# Designing a minibinder against a mycobacterial nuclear transport factor 2 family protein

A tryptophan on a β-strand is the most distinctive residue of this binding site, where it joins an isoleucine and an alanine in a hydrophobic patch. The target is a nuclear transport factor 2 family protein from Mycobacteriaceae, and the binder is a helical miniprotein of 94 residues. All structures and outcomes here are computed, so each verdict reflects a prediction about the interface and not a measured affinity.

Target sequence: MSTAISDETAVRNLISSYAHAADDGDGDALAELFVDGGDGIQSLGLSIKGTDKLAALIKGIYDANLKHLQINSVIDIDGDTASAVSDLVVQAVVPDAGWQTIAQGRYHDDMVRKVGRWQFVKREIVWHRATPSEVADQLRELMAGGA

Starting binder: SDENEKISKKELKKLIKELIDLLEKKGPKSPEAKFILVKLRAILSVLESDDDDDDDEKNLKAQFFAVAAQLSKFPESDDEVKAKRYAIAAKAKS

Backbone model:
């Protein structure tokens, strides 16, 4: 008798596995998380579809020493389809400053279950406008004026 | 129609590589500059992985020029980076 995890747990594991594969530079592992013939990663008007493009993307950004942190996932499952909305914070090493948040945004995910396996049909990234450096500059200006 | 004046895919890849090399040499000293570098690497990787279909080339070109225009946020934006930005902007008009 197999011990099956819930569909919600499997979908959360899929979402987490993306971050691990991306951060590890494991382009093949990341590409396997996406269905063949799906919409891949949608970001900044770019459409990164298919095994080779997905793998190349992850390998290409690996040298930036990224860490994808995903939180606040809201998951909706209907049979063999699912959607999720998750917050994203990307950290990276910045010279002389260590680990810094370099970007933040939101994932909008469509997923399907095939043969007992959940995969992304589409992962869209909507990047938020303000960065931590921009906010820090704004706060420093306000504090200087208010002091 | 001035098709000979369009930037080729090979020329685009060269411009992206040169900009990445320049920015890495100077070192991204802010989160904004680091994210610009990440975006440039992402664009280059997609261009280099093209599987005989290049329907995305116009979109990738537009995204590269948009990202390159954000270089004014790069704290190491010295004369060399500014000159590269101007050269890139000039090619966007052709």
């Amino acid at each position: 008798m197999s011990t099956a995890i819930s569909d919600e747990t499997a979908v959360r594991n899929l979402i987490s596995s993306y971050a691990h594969a991306a951060d590890d530079g494991d382009g093949d592992a990341l590409a396997e998380l996406f269905v063949d013939g799906g919409d891949g990663i949608q970001s900044l008007g770019l459409s990164i579809k298919g095994t080779d493009k997905l793998a190349a993307l992850i390998k290409g950004i690996y040298d930036a020493n990224l860490k994808h942190l995903q939180i606040n996932s809201v998951i909706d499952i209907d049979g063999d389809t699912a959607s999720a909305v998750s917050d994203l914070v990307v950290q990276a090493v910045v010279p002389d400053a260590g680990w810094q948040t370099i970007a933040q945004g939101r994932y909008h995910d469509d997923m399907v279950r095939k043969v007992g396996r959940w995969q992304f049909v589409k992962r869209e990234i909507v990047w938020h406008r303000a960065t931590p450096s921009e906010v820090a500059d704004q706060l420093r200006e306000l504090m200087a004026g208010g002091a | 129609s001035d098709e000979n004046e369009k930037i080729s895919k090979k020329e685009l890849k060269k411009l992206i590589k040169e900009l990445i090399d320049l920015l890495e040499k100077k070192g991204p000293k802010s989160p904004e500059a680091k994210f610009i570098l990440v975006k440039l690497r992402a664009i280059l990787s997609v261009l280099e992985s093209d599987d005989d279909d290049d329907d995305d080339e116009k979109n990738l070109k537009a995204q590269f020029f948009a990202v390159a225009a954000q270089l004014s946020k790069f704290p190491e934006s010295d004369d060399e980076v500014k000159a590269k930005r101007y050269a890139i902007a000039a090619k966007a008009k052709s």

In the starting model, F35 on the binder's helix 2 rests against that patch, the target's W127, I102 and A103. Along the same helix, P31 and K34 also meet the target's I102, while V38, K39 and V46 meet the target's L66, L44 and I48, respectively. Helix 3 places L60 and Q63 against the target's L46, and its D56 forms a salt bridge with the target's K53.

Each variant carries one substitution and is compared with the reference, the best design so far, which at first is the starting binder. Residues belong to the binder unless identified as the target's.

## The two ends of helix 2

With D50Q, predicted binding is unchanged. Position 50 lies in the loop after helix 2, and neither the acidic aspartate nor the neutral glutamine keeps a contact with the target. The binder shifts, and E32 stops packing against the target's T131, at no evident cost. D50 stays.

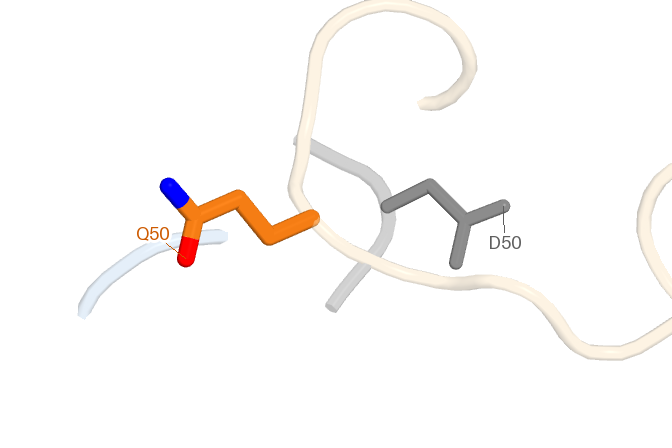
D50Q, with the old binder laid onto the new pose, the old side chain in gray and the new in orange; target residues, blue in close-ups, are too distant to appear here. Throughout, dashed lines are the polar contacts of just the one model drawn; the description keeps to bonds found in a majority of the models.

E32D is predicted to be tolerated. Near the start of helix 2, the glutamate hydrogen-bonds to the target's T131 and S133. Aspartate offers the same carboxylate on a shorter arm and keeps both partners, while its packing moves from the threonine to the serine. With no advantage gained, the reference keeps E32.

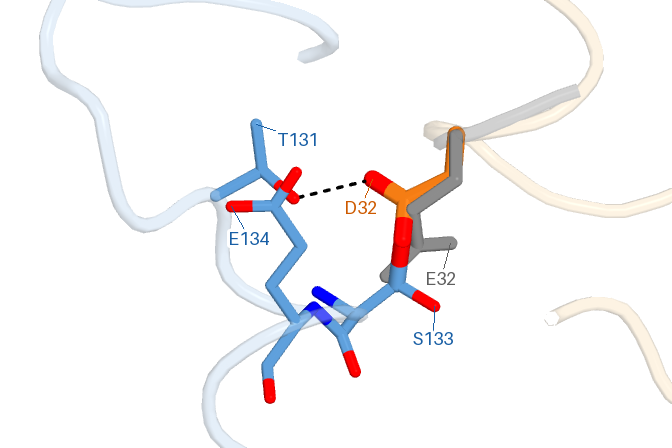
E32D beside the target's T131, S133 and E134.

The P31L variant is predicted to bind far more weakly. The proline sits against the target's I102, but with leucine the binder cannot be placed reliably, so there are no new contacts to interpret. Proline is compact and suits the first turn of a helix; leucine may be too bulky here, or may loosen the local backbone. P31 is retained.

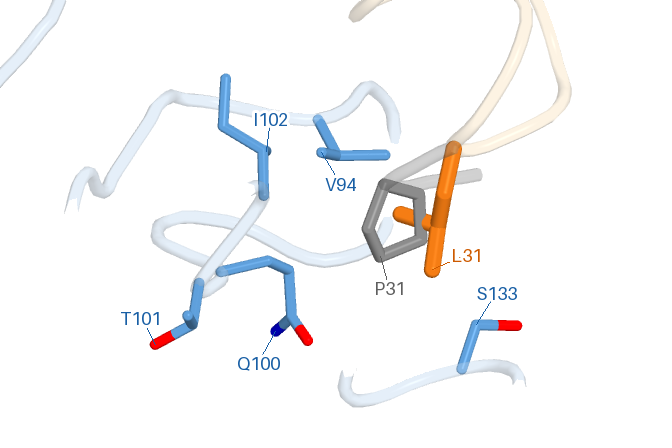
P31L, laid onto the earlier design's pose, with the target's V94, Q100, T101, I102 and S133.

D50E leaves predicted binding about where it was. Unlike the aspartate, the longer glutamate brings its negative charge close to the target's D52. Elsewhere, S45 gains a hydrogen bond to the backbone of the target's A56. The repulsion and the new bond may offset each other, or both may be minor. The substitution is not kept.

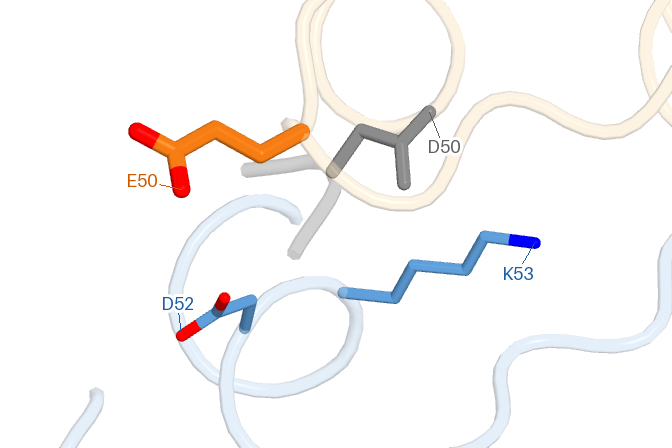
D50E with the target's D52 and K53.

Reversing a charge with E32K has a neutral predicted effect. Lysine gives up the glutamate's hydrogen bonds to the target's T131 and S133 and finds no lasting partner. K34 also loses its bond to the backbone of the target's V93, and V38 leaves the target's L66, while R41 settles against the target's I61. The bonds made by E32 therefore look dispensable, although the reference keeps them.

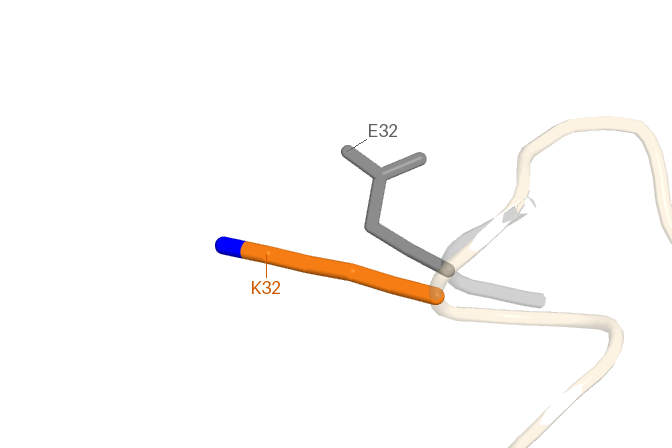
E32K, with the old binder laid onto the new pose and no target residue near enough to draw.

S30P reduces predicted binding and is set aside. In the loop leading into helix 2, the serine only grazes the target's V94, and proline has no consistent contact. So small a loss hardly explains the result. A serine just before a helix often caps it by accepting a backbone hydrogen bond, and proline may remove that support or distort the approach to P31.

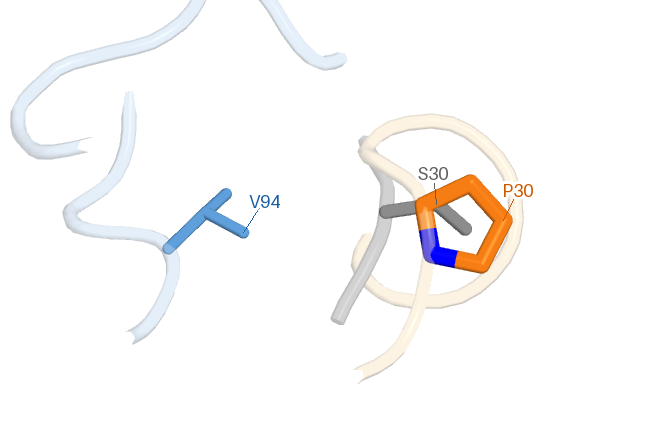
S30P next to the target's V94.

With P31E, the modelled interaction gets weaker, so proline again stays. Glutamate keeps the contact with the target's I102 and adds the target's Q100 and T101, while E32 loses its packing on the target's T131. Touching more residues evidently need not help. Since both a hydrophobic and a charged replacement fare worse, proline's compact shape or rigidity is probably what matters.

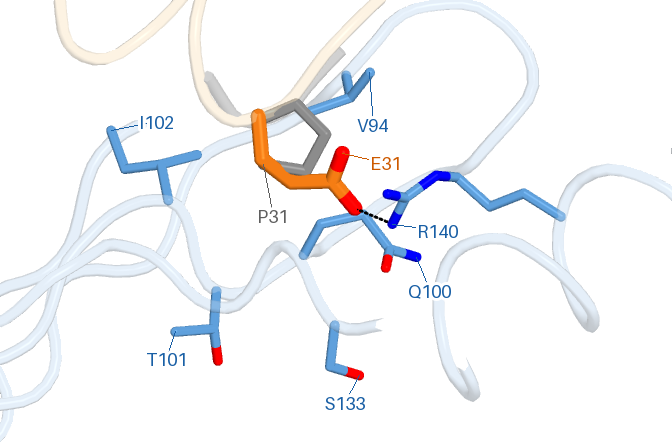
P31E among the target's V94, Q100, T101, I102, S133 and R140.

S49R makes no appreciable difference to predicted binding. In the loop after helix 2, serine lies against the target's K53; arginine instead meets the target's A56, about one helical turn along, and the binder shifts. This looks like an even exchange of contacts, and S49 remains.

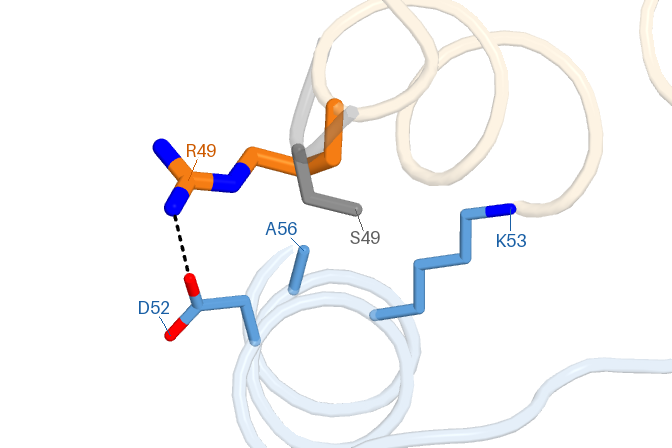
S49R with the target's D52, K53 and A56.

## Along helix 3

L60V is predicted to bind about as tightly as the reference. Valine is shorter than leucine but still reaches the target's L46, preserving the hydrophobic contact. Q63 loses its hydrogen bond to the backbone of the target's L44, while R41 gains packing against the target's I61. Either aliphatic side chain seems adequate, and leucine stays.

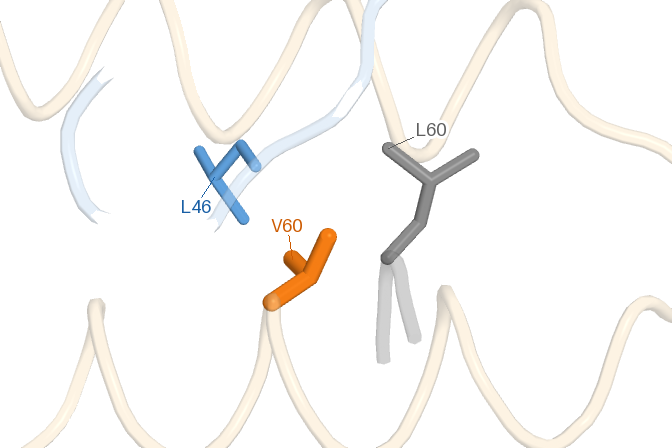
L60V against the target's L46.

Predicted binding is unchanged by Q63H. Although the binder shifts, histidine does what glutamine does, lying against the target's L44 and L46 and hydrogen-bonding to the backbone of the former. Both side chains carry a nitrogen that can donate such a bond, which plausibly makes them interchangeable. Q63 is retained.

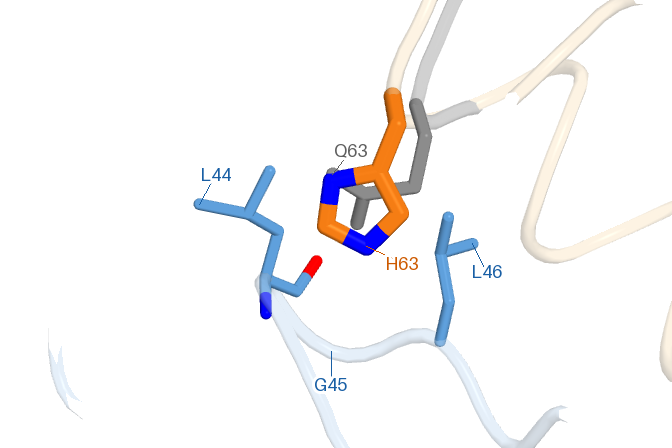
Q63H with the target's L44, G45 and L46, the old binder laid onto the new pose.

K73R is predicted to be tolerated, without benefit, and is not adopted. The lysine only brushes the target's E134, and in the variant's shifted pose the arginine holds no contact. The substitution conserves the positive charge at the fringe of the interface, where there seems to be little to lose.

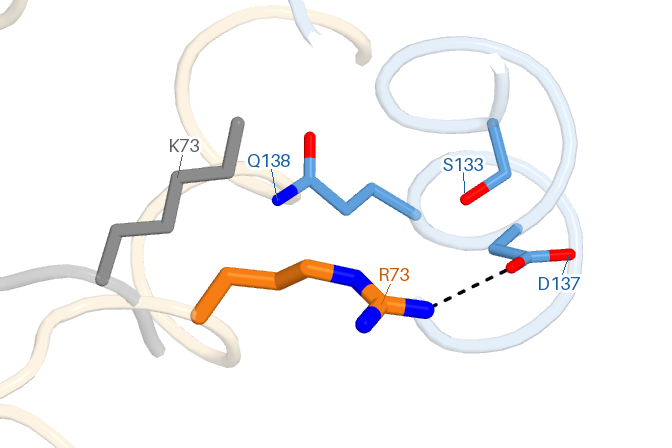
K73R with the target's S133, D137 and Q138, the old binder laid onto the new pose.

## Where helix 2 faces a target helix

S45G improves predicted binding, and this variant becomes the reference. The serine lightly touches the target's A56, L57 and G60, all on one helix; glycine keeps only the light contacts with the target's A56 and G60. Elsewhere, K34 loses its hydrogen bond to the backbone of the target's V93, so no added contact accounts for the gain. One reading is steric: alanine and glycine give the target helix a flat face, and removing the opposing side chain may let the helices fit together more comfortably.

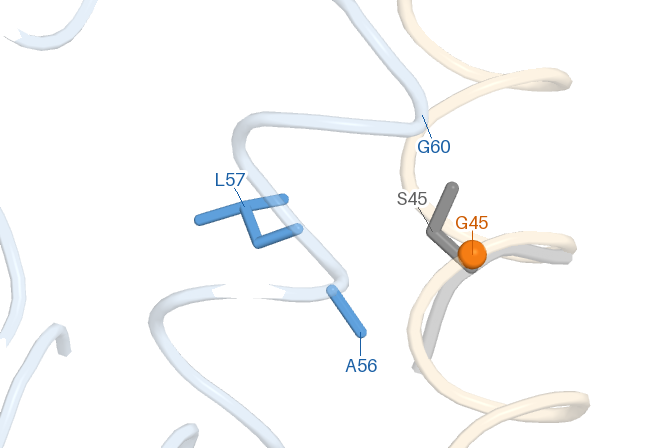
S45G opposite the target's A56, L57 and G60.

## Helix 3 and its flanking loops

Added to the G45 reference, N59S has a neutral predicted effect. Asparagine and serine, both small and polar, only skim the target's G45 and L46 from helix 3. The loop residue P28 picks up packing against the target's P95, a contact also seen in the starting model, but this brings no evident advantage. N59 stays.

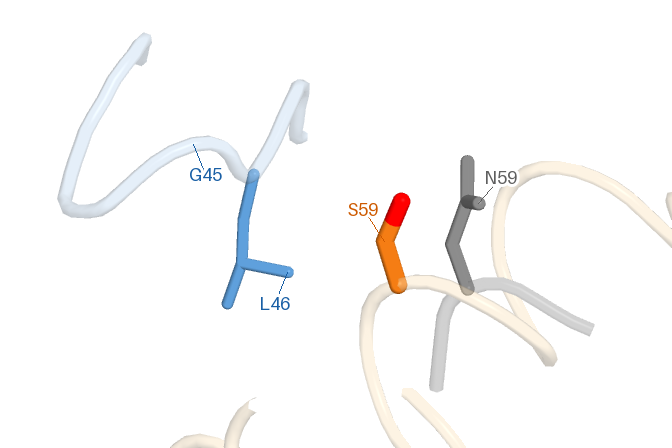
N59S near the target's G45 and L46.

K73R, now made alongside G45, leaves the modelled interaction about as strong as before. Here the lysine has no persistent contact, and arginine just reaches the target's S133 and A136 without forming a salt bridge. Such glancing contacts apparently add little, and lysine is kept.

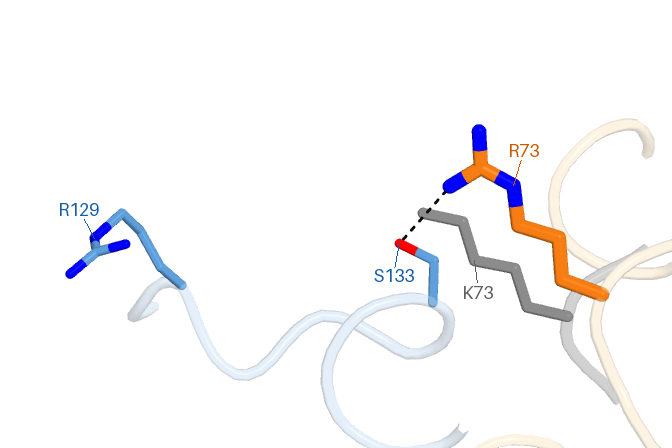
K73R with the target's R129 and S133.

When D50E is made on this reference, predicted binding is again unchanged. The aspartate has no regular partner, and glutamate once more approaches the like charge of the target's D52. This time no new hydrogen bond accompanies it, which suggests that the repulsion is mild, perhaps because water screens the loop. D50 remains.

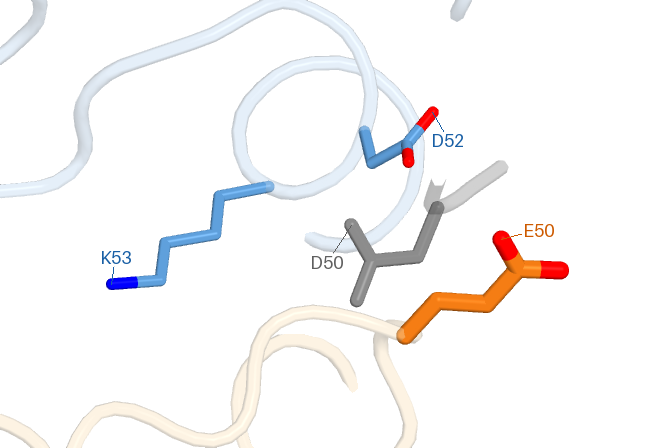
D50E near the target's D52 and K53.

The Q63M variant is predicted to bind about as well as the reference, which keeps its glutamine. Methionine preserves the packing against the target's L44 and L46 but loses the backbone hydrogen bond. Glutamine, histidine and methionine all cover these two leucines, so that coverage may matter more than the bond.

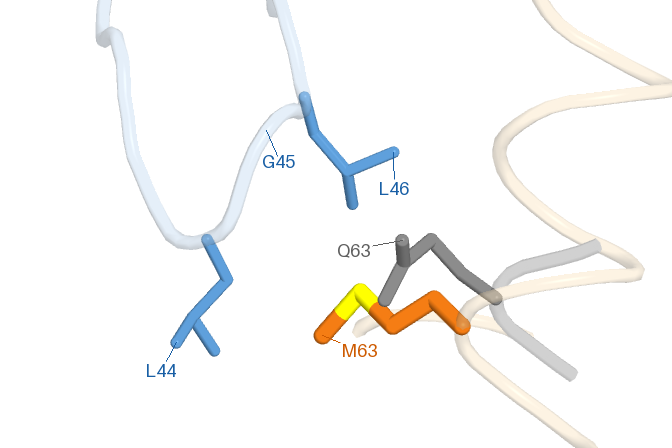
Q63M against the target's L44, G45 and L46.

P75D is predicted to be advantageous and is carried into the reference. In the loop after helix 3, neither proline nor aspartate makes a sustained contact with the target. P28 gains packing against the target's P95, but it does so with N59S too, without benefit, so the contacts do not explain this result. An indirect effect of loop flexibility or charge is possible.

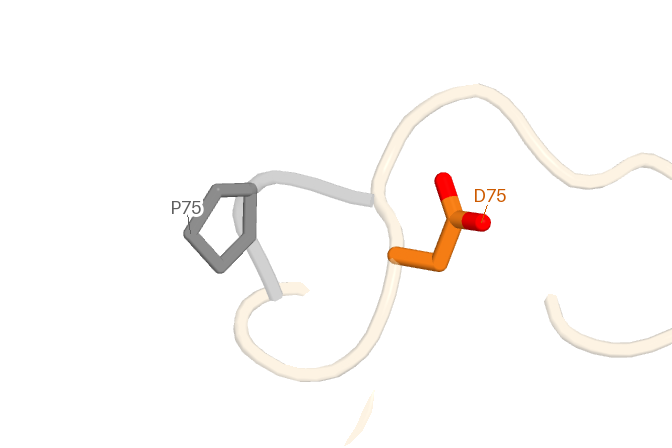
P75D, with the old binder laid onto the new pose and no target residue close enough to show.

## The interface as a whole

The best design carries S45G and P75D. It is predicted to bind more tightly than the starting binder, and its interface is modelled with confidence.

Final binder: SDENEKISKKELKKLIKELIDLLEKKGPKSPEAKFILVKLRAILGVLESDDDDDDDEKNLKAQFFAVAAQLSKFDESDDEVKAKRYAIAAKAKS

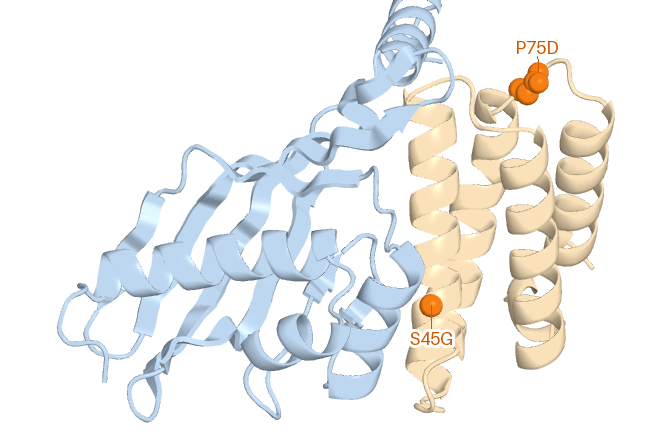
The whole final complex, with the target in pale blue, the binder in pale orange and the side chains that differ from the start as orange spheres.

The predictions favor a binder that lays helix 2 across the target's hydrophobic residues. In the final model, F35 covers the target's I102, A103 and W127, V38 meets the target's I61 and L66, and V46 meets the target's I48, K53 and L57. Around them, K34 forms a salt bridge with the target's D63, R41 hydrogen-bonds to the backbone of the target's G60 and Y62, and D51 and D56 pair with the target's K53. None of these binder positions is varied, so the case for their aromatic, aliphatic and complementary charged side chains rests on the modelled structure alone.

Among the positions tested, the predictions favor proline at 31, serine at 30, glycine at 45 and, for reasons that remain unclear, aspartate at 75. Position 60 accepts leucine or valine, and position 63 accepts polar or nonpolar side chains that cover the target's L44 and L46. The substitutions tried at 32, 49, 50, 59 and 73 make little difference. The changes to avoid cluster at the entrance to helix 2, where proline at 30, glutamate at 31 and, above all, leucine at 31 are predicted to be damaging.